User: The target is a Knr4/Smi1-like domain-containing protein from Listeria.

Target sequence: MTEIMDKVLNELKSKYKPDTPIELNVVDGVPCNAICEYKSASTRDDLQLLEHYLGRTIPNDYKMFLNSYNGASILATYEDGMVIKSEGLEIFDVENAIDNSKNLDLESNYIAVGIFLDDYWVVSDLDKNCICICEYGEMTELNIRFEQFVDKFMKTSRHAFWQD

Starting antibody Fv, numbered sequentially along each chain: VH: EVQLVESGGGLVKPGGSLRLSCAASGFSFLNRKFHWVRQTPEKRLEWVATIDKGGGETYFPDSVKGRFTISRDNAKNSLYLQMNSLRAEDTAVYYCARYVRLSSDPGLYMMDVWGQGTTVTVSS VL: DIVMTQTPLSLSVTPGQPASISCKSSQRPPYIGLSNSYNWYLQKPGQSPQLLIYYASNRASGVPDRFSGSGSGTDFTLKISRVEAEDVGVYYCMQNIKYPLTFGGGTKVEIK

Predicted starting complex, target first:
Amino acid sequence: MTEIMDKVLNELKSKYKPDTPIELNVVDGVPCNAICEYKSASTRDDLQLLEHYLGRTIPNDYKMFLNSYNGASILATYEDGMVIKSEGLEIFDVENAIDNSKNLDLESNYIAVGIFLDDYWVVSDLDKNCICICEYGEMTELNIRFEQFVDKFMKTSRHAFWQD
Amino acid sequence: EVQLVESGGGLVKPGGSLRLSCAASGFSFLNRKFHWVRQTPEKRLEWVATIDKGGGETYFPDSVKGRFTISRDNAKNSLYLQMNSLRAEDTAVYYCARYVRLSSDPGLYMMDVWGQGTTVTVSS
Amino acid sequence: DIVMTQTPLSLSVTPGQPASISCKSSQRPPYIGLSNSYNWYLQKPGQSPQLLIYYASNRASGVPDRFSGSGSGTDFTLKISRVEAEDVGVYYCMQNIKYPLTFGGGTKVEIK
């Protein structure tokens, strides 16, 4: 298990409890409430389905996340009793990771692991073990692993730090 | 309070132009996506334009494509619809609407906040 | 283009009685994850449209529980279990599956 993903998962459990909105100071100066939601852990069959689709093993940090949560919504806007999931980081469950990778027509060395703001597809490059952002068909390599991406997203209060 | 307020409607002759504005308040404008939707005198609702965050992608139905342009000014929290070569069938109440996704499935959107509308009349 | 067909075009309802509105899509969604990409809007007299039901069956914030949505795929129903005076207006269904985004023709609900 990697040290960063262990910290991320512990922070999600302790600071970002489901059903407990938190206040964010967003960069554009309008405060909002945010909430996280988590799905149940992946089964062995879920992980086998994903690795069978890819024809290879997935990175250990991503596998650790899926072993805790087969999908999550991280820091989505909570407004008037509604969770605005487009404004949070959606980490896909296995089925949606596969479906969205097919819909994006990704080459076999990529898997779509999430989406933010419905424009920033979070894609893992399995050959380089790093995150790319796919925006309007263009890939931008971030040179960080999945665990580092999630950690930085949380630490910056959902700032699109790859735009900096 | 979350609000959208349209303005700039009026009477215009066929072939004329109008620019509609939509001022947003009470929420983070910068990363939100918007539609323009119009309501005809027959009370039909028609989608007429979409703008994504930052203004990078815009979408239009064939009925207005090439005549209408949608833009945004993030510094003013404002959305604009430029309407050129107006026709009688463009007569409608024009609404701006914020759209968001409330489902885990990235393809599932809805218009959760609408403005009050601004009336455009295209007549000789 | 996806055509959304609403029936009936109008309803005249005795207060306290149920109402039901049907909406049919001309096309199936391309995959099961979009089977619920339909919304209902209510436009009360003199007002702008407001979100009533999203994702086929979820009530928007502040919508009374007498409103319910059901269905999937191509066939959707909005039910009002007991119509009240404040429920008068025009009800629209909408598909959000693909561009161009399209609405049903509307159903006017009135009180007898």
């Amino acid at each position: 298990m990697t040290e960063i993903m262990d910290k991320v998962l512990n922070e999600l459990k302790s600071k970002y409890k489901p059903d407990t909105p938190i206040e964010l100071n967003v960069v554009d100066g309008v405060p909002c409430n945010a909430i996280c939601e988590y799905k149940s852990a992946s089964t062995r069959d879920d992980l086998q389905l994903l690795e069978h689709y890819l024809g290879r093993t997935i990175p250990n940090d991503y596998k650790m996340f899926l072993n805790s949560y087969n999908g999550a919504s991280i820091l989505a806007t909570y407004e008037d009793g509604m969770v605005i999931k487009s404004e949070g980081l959606e980490i896909f469950d296995v089925e949606n990771a596969i479906d969205n990778s097919k819909n994006l027509d990704l080459e076999s060395n990529y898997i779509a692991v999430g989406i933010f703001l419905d424009d920033y597809w979070v894609v893992s490059d399995l050959d380089k073990n790093c995150i790319c952002i796919c925006e309007y068909g263009e890939m931008t390599e971030l040179n960080i692993r999945f665990e580092q991406f999630v950690d930085k997203f949380m630490k910056t209060s959902r700032h699109a730090f790859w735009q900096d | 309070e979350v609000q959208l307020v349209e303005s700039g409607g009026g009477l215009v002759k066929p072939g004329g132009s109008l620019r509609l504005s939509c001022a947003a308040s009470g929420f983070s404008f910068l990363n939100r996506k918007f539609h323009w939707v119009r309501q005809t005198p027959e009370k039909r609702l028609e989608w007429v334009a979409t703008i994504d965050k930052g203004g990078g992608e815009t979408y239009f139905p064939d009925s207005v494509k090439g005549r209408f342009t949608i833009s945004r000014d993030n510094a003013k929290n404002s959305l604009y619809l430029q309407m050129n070569s107006l026709r009688a069938e463009d007569t409608a109440v024009y609404y701006c609407a914020r759209y968001v996704r409330l489902s885990s499935d990235p393809g599932l959107y809805m218009m959760d906040v609408w403005g009050q509308g601004t009336t455009v009349t295209v007549s000789s | 283009d996806i055509v959304m067909t609403q029936t009936p075009l109008s309803l005249s309802v005795t207060p306290g009685q149920p109402a039901s509105i049907s909406c049919k899509s001309s096309q199936r969604p391309p995959y099961i994850g979009l089977s619920n990409s339909y919304n209902w809007y209510l436009q009360k007299p003199g007002q702008s449209p407001q979100l009533l039901i999203y994702y086929a069956s979820n009530r928007a914030s502040g919508v009374p529980d007498r409103f319910s949505g059901s269905g999937s795929g191509t066939d959707f129903t909005l039910k009002i279990s007991r119509v009240e005076a404040e429920d008068v207006g025009v009800y629209y269904c909408m598909q959000n599956i693909k561009y161009p985004l399209t609405f049903g023709g509307g159903t006017k609900v009135e009180i007898k």

Reply: All structures and binding changes here are computed predictions, not measurements.

User: What happens with heavy-chain Lys33 to Tyr together with Leu102 to Trp?

Reply: The pair is computed to be unfavorable, so the starting design remains the reference. There, Lys33 forms a salt bridge with target Asp119, and Leu102 rests against target Met82 and Ile84. The variant cannot be placed reliably on the target. Lost charge or added bulk could be responsible, but the edits cannot be judged separately.

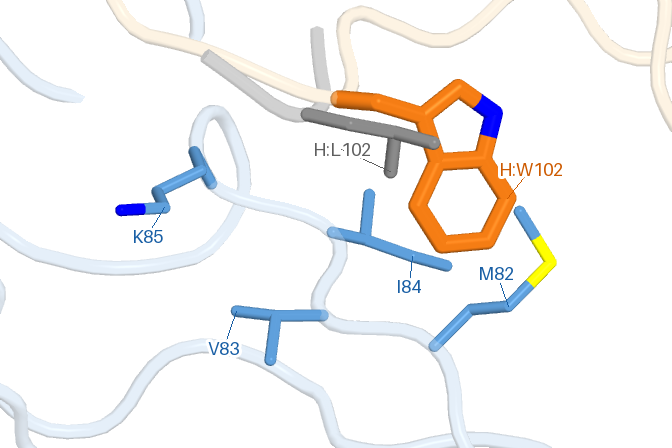
Heavy-chain Leu102 to Trp, with the old side chain gray, the new one orange, and target Met82, Val83, Ile84 and Lys85 blue. Here and below, any dashes link polar atoms that lie close in one sampled model; some don't hold up in repeat predictions, and the text doesn't count them.

User: What about heavy-chain Arg101 to Gln?

Reply: The predicted effect is negative, and the edit is dropped. Arg101, in CDR-H3, makes backbone hydrogen bonds with target Lys85 and Ser86 and a salt bridge with target Asp118. Glutamine's contacts are uncertain, but a neutral amide cannot form that bridge, which may explain the result.

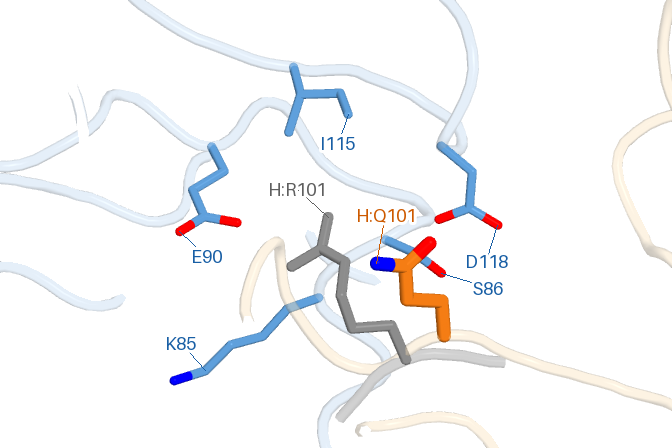
Heavy-chain Arg101 to Gln, near target Lys85, Ser86 and Asp118.

User: And heavy-chain Asp112 to Tyr?

Reply: This is predicted to boost binding greatly, and the variant becomes the reference. Asp112, in CDR-H3, holds a negative charge near target Glu79. Tyrosine instead lies against target Glu79, Met82 and Ile84 and hydrogen-bonds to target Asp80. Heavy-chain Arg98 also gains a salt bridge with target Glu87. The benefit probably comes from relieving repulsion while covering a hydrophobic patch.

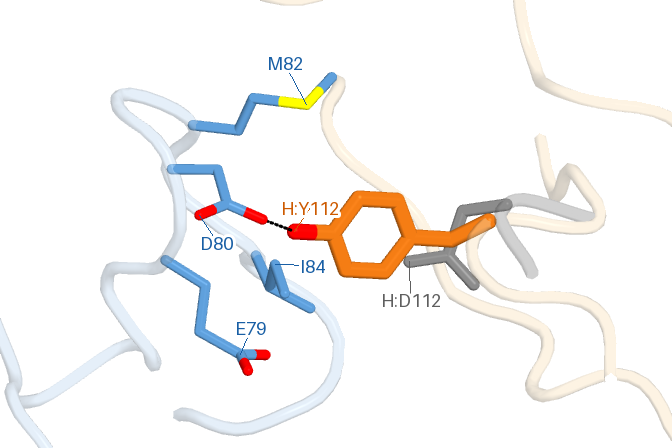
Heavy-chain Asp112 to Tyr, near target Glu79, Asp80, Met82 and Ile84.

User: How does heavy-chain Lys53 to Arg fare?

Reply: It is computed to be about neutral, so lysine stays. Both side chains reach from CDR-H2 to touch target Leu117, Asp119 and Tyr120, forming salt bridges with target Asp119 and Glu135. Arginine adds a hydrogen bond to Tyr120 without evident benefit, perhaps because the shared positive charge matters more.

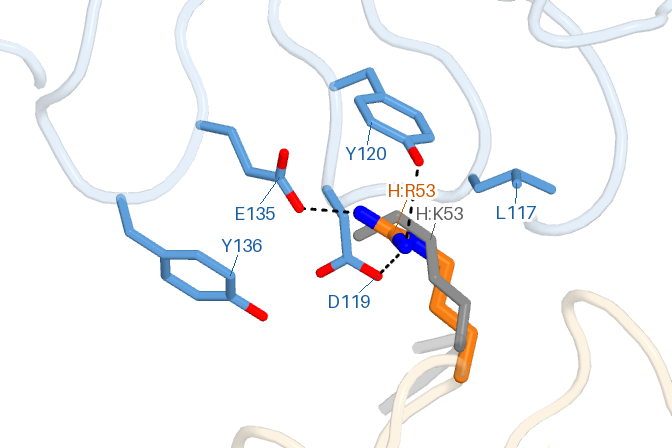
Heavy-chain Lys53 to Arg, near target Leu117, Asp119, Tyr120 and Glu135.

User: What about heavy-chain Ser28 to Lys with Tyr112 to Val?

Reply: This variant underperforms badly in silico, and neither edit is kept. In the reference, Ser28 in CDR-H1 hydrogen-bonds to target Asp28, while Tyr112 spans target Glu79, Met82 and Ile84. No dependable arrangement emerges for the variant. Valine lacks tyrosine's reach and hydroxyl, though the lysine could also contribute.

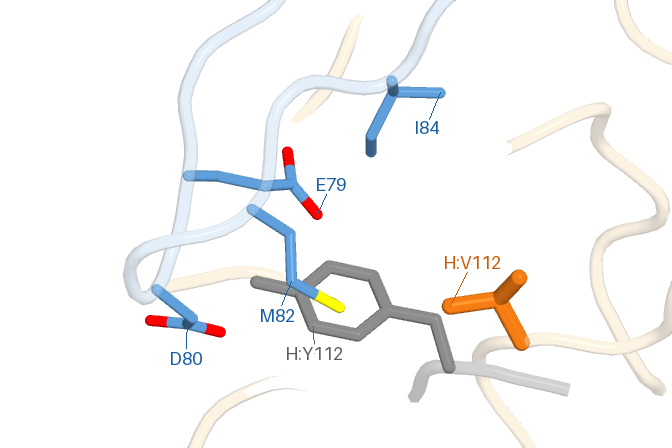
Heavy-chain Tyr112 to Val, near target Glu79, Asp80, Met82 and Ile84.

User: And heavy-chain Val100 to Met with Leu102 to Phe?

Reply: The predicted effect is strongly negative, so the reference stands. Both CDR-H3 positions touch target Ile84 before and after, and phenylalanine also reaches target Val83. However, heavy-chain Tyr112 loses contact with Ile84, and heavy-chain Lys33 and Arg101 lose hydrogen bonds to the target backbone. Together, the larger side chains may crowd their neighbors.

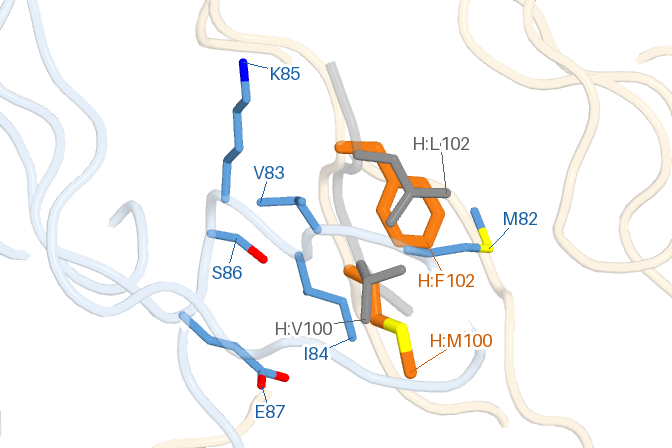
Heavy-chain Val100 to Met and Leu102 to Phe, along target Met82 through Glu87.

User: What does heavy-chain Arg101 to Leu do?

Reply: It is predicted to diminish binding sharply, and arginine stays. The modelled complex is too uncertain to show leucine's contacts. Like glutamine, leucine cannot supply the salt bridge to target Asp118, and its hydrocarbon side chain probably suits these polar surroundings poorly.

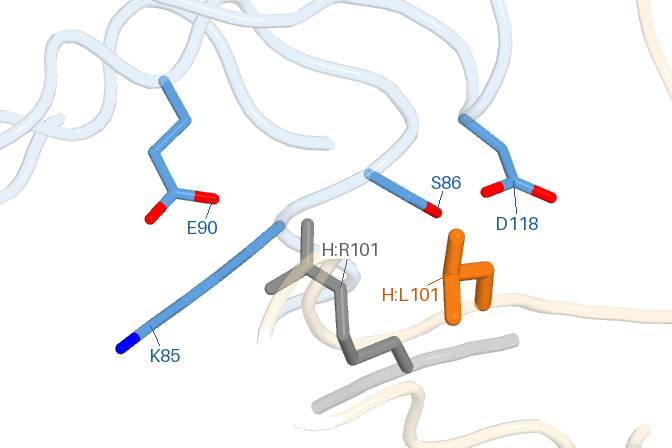
Heavy-chain Arg101 to Leu, near target Lys85, Ser86, Glu90 and Asp118.

User: How about heavy-chain Ser28 to Thr?

Reply: This variant outperforms the reference in silico and replaces it. Where serine hydrogen-bonds to target Asp28, threonine sits against target Gly29 and bonds to the backbone of target Val30. Its extra methyl group may help seat it on this loop. Elsewhere, heavy-chain Ser104 gains a hydrogen bond to target Glu90, and heavy-chain Tyr112 to the backbone of target Glu79.

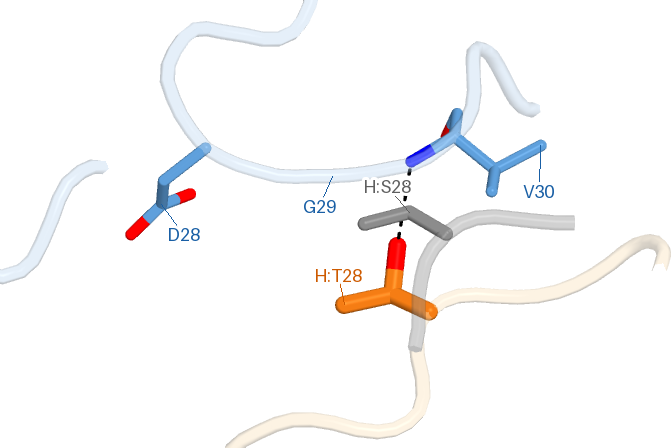
Heavy-chain Ser28 to Thr, near target Asp28, Gly29 and Val30.

User: And heavy-chain Gly26 to Val?

Reply: It is computed to be highly unfavorable and is discarded. Either residue at this CDR-H1 position only grazes target Val30, so direct contact explains little. Heavy-chain Thr28 and Tyr112 shift contacts, losing their hydrogen bonds to the target backbone. Glycine may permit a loop shape that branched valine resists.

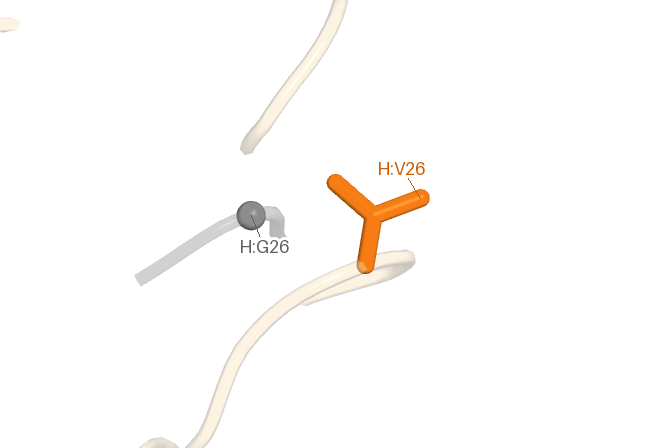
Heavy-chain Gly26 to Val, with no target residue close enough to show.

User: What happens with heavy-chain Asn31 to Ser?

Reply: The predicted effect is negative and large, so asparagine stays. Both residues touch target Leu117 from CDR-H1, but with serine, heavy-chain Thr28 loses its bond to the backbone of target Val30. Asparagine may help position the loop, although the contacts hardly account for so large a drop.

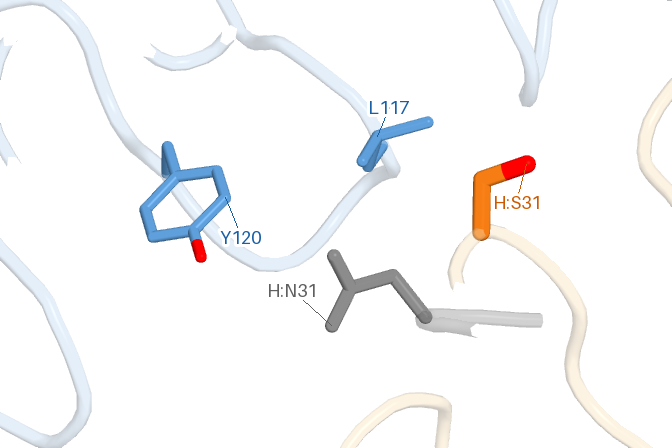
Heavy-chain Asn31 to Ser, near target Leu117 and Tyr120.

User: What about heavy-chain Tyr112 to Leu?

Reply: This is predicted to diminish binding greatly, and tyrosine is retained. Leucine still meets target Met82 and Ile84 but loses the hydrogen bond to the backbone of target Glu79. Light-chain Tyr54 also loses touch with Met82. Hydrophobic contact alone seems insufficient, suggesting that tyrosine's ring, hydroxyl or both matter.

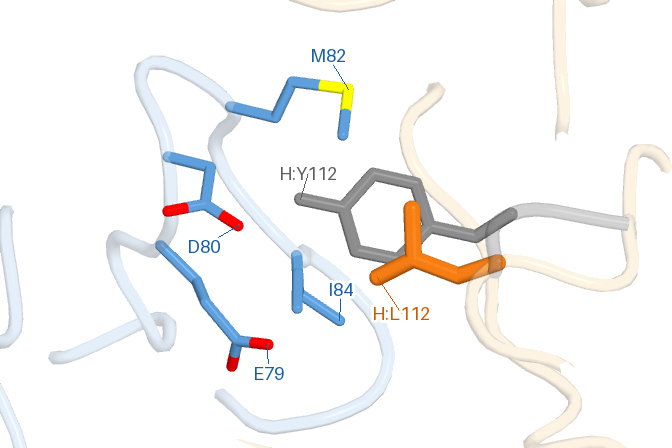
Heavy-chain Tyr112 to Leu, near target Glu79, Asp80, Met82 and Ile84.

User: How does heavy-chain Leu102 to Gln fare?

Reply: It underperforms by a wide margin in silico and is set aside. Leucine rests on target Ile84 in the reference, whereas the variant has no trustworthy placement. A polar amide is probably a poor partner for that nonpolar surface.

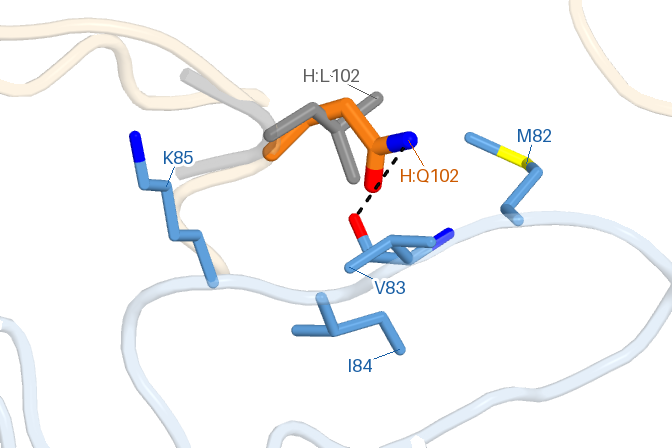
Heavy-chain Leu102 to Gln, near target Met82, Val83, Ile84 and Lys85.

User: And heavy-chain Arg32 to Ser?

Reply: The edit is computed to be unfavorable, so arginine stays. Arg32, in CDR-H1, lies against target Glu87 and forms a salt bridge with it, while serine offers only a hydrogen bond. The edit does remove a positive charge near target Arg158, but that relief apparently fails to repay the lost bridge.

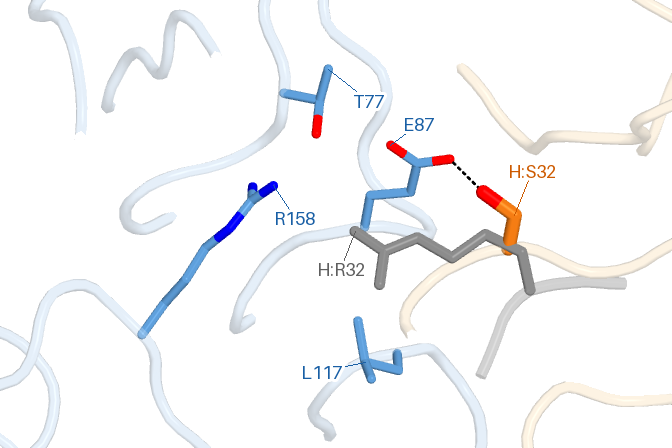
Heavy-chain Arg32 to Ser, near target Glu87, Leu117 and Arg158.

User: What about heavy-chain Val100 to Thr with Ser103 to Glu?

Reply: The predicted effect is strongly negative, and both are dropped. In the reference, Val100 contacts target Ile84 and Ser103 just brushes target Lys85. The variant's contacts are unresolved. A hydroxyl beside Ile84 or an added negative charge near a largely acidic site could each be costly.

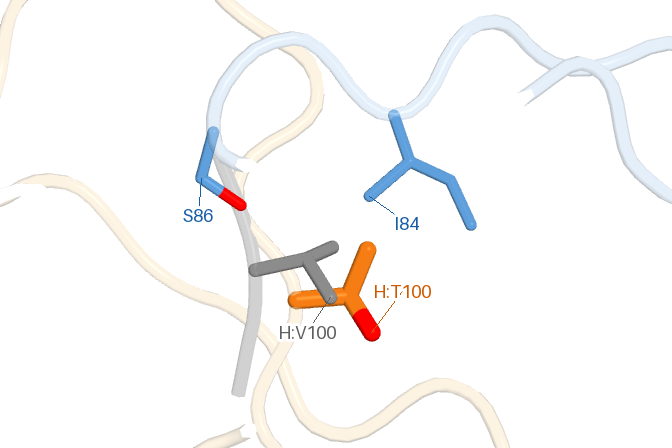
Heavy-chain Val100 to Thr, near target Ile84 and Ser86.

User: And heavy-chain Arg101 to Phe with light-chain Tyr54 to Phe?

Reply: Together they are predicted to diminish binding severely, leaving the reference unchanged. There, Arg101 pairs with target Asp118, and the framework residue Tyr54 touches target Met82. The variant yields no convincing complex. This fits the other Arg101 replacements, but losing the light-chain hydroxyl may also matter.

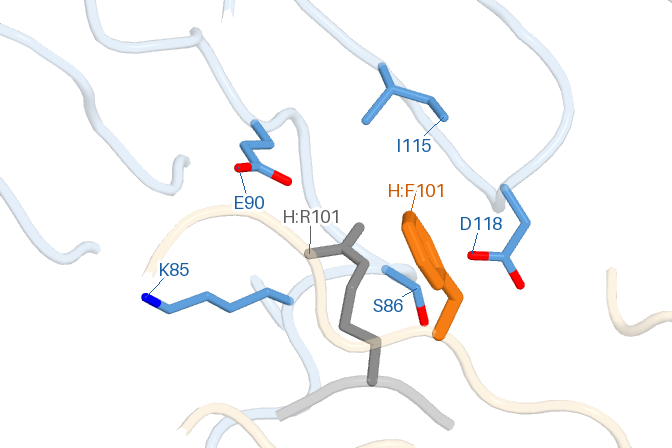
Heavy-chain Arg101 to Phe, near target Lys85, Ser86 and Asp118.

User: What about heavy-chain Tyr109 to His with light-chain Pro29 to Leu?

Reply: The pair is computed to be favorable, and both join the reference. Histidine, in CDR-H3, touches and hydrogen-bonds to target Asp118 just as tyrosine does. Neither proline nor leucine in CDR-L1 makes lasting contact with the target. Heavy-chain Arg32, Lys53 and Ser104 gain packing against target Leu117, Glu135 and Glu90, respectively, while heavy-chain Arg101 loses some contact with target Lys85. The loops may settle differently, but neither edit can be credited alone.

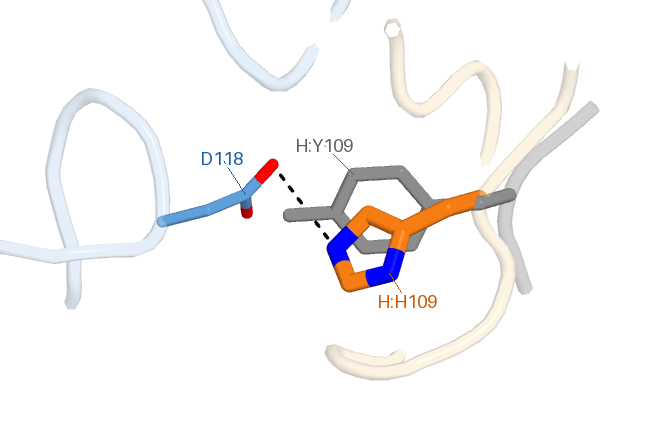
Heavy-chain Tyr109 to His, near target Asp118.

User: Which design is best overall?

Reply: It combines heavy-chain Ser28 to Thr, Tyr109 to His and Asp112 to Tyr with light-chain Pro29 to Leu, and it far outperforms the starting design in silico.

Its sequence: VH: EVQLVESGGGLVKPGGSLRLSCAASGFTFLNRKFHWVRQTPEKRLEWVATIDKGGGETYFPDSVKGRFTISRDNAKNSLYLQMNSLRAEDTAVYYCARYVRLSSDPGLHMMYVWGQGTTVTVSS VL: DIVMTQTPLSLSVTPGQPASISCKSSQRLPYIGLSNSYNWYLQKPGQSPQLLIYYASNRASGVPDRFSGSGSGTDFTLKISRVEAEDVGVYYCMQNIKYPLTFGGGTKVEIK

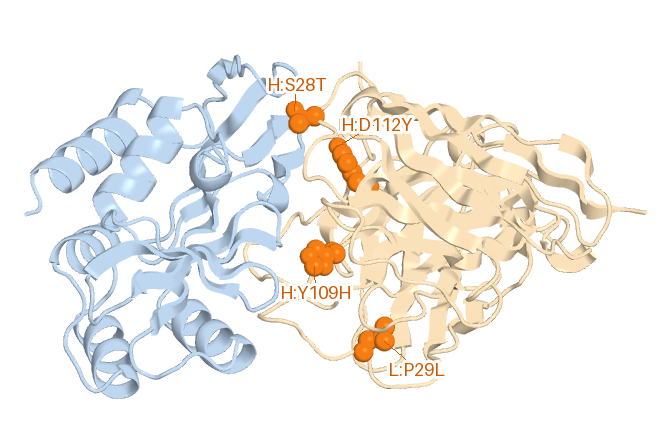
The whole final complex, with the target pale blue, the binder pale orange and the side chains that differ from the start as orange spheres.

User: What does this target want from a binder?

Reply: The predictions favor a heavy-chain interface that covers a hydrophobic patch and meets the surrounding acids with positive charge. Over target Met82 and Ile84, they favor heavy-chain Tyr112, which combines packing with hydrogen bonding, beside the aliphatic Val100 and Leu102. They also favor heavy-chain Arg101 facing target Asp118 and heavy-chain Arg32 facing target Glu87. At heavy-chain position 53, near target Asp119 and Glu135, lysine and arginine serve about equally. In CDR-H1, the preferred residues are Gly26, Thr28 and Asn31. Heavy-chain His109 and light-chain Leu29 are supported only as a pair.

On the heavy chain, the predictions argue against aspartate or leucine at 112, uncharged replacements at 101 or 32, glutamine at 102, and enlarging 100 and 102 together.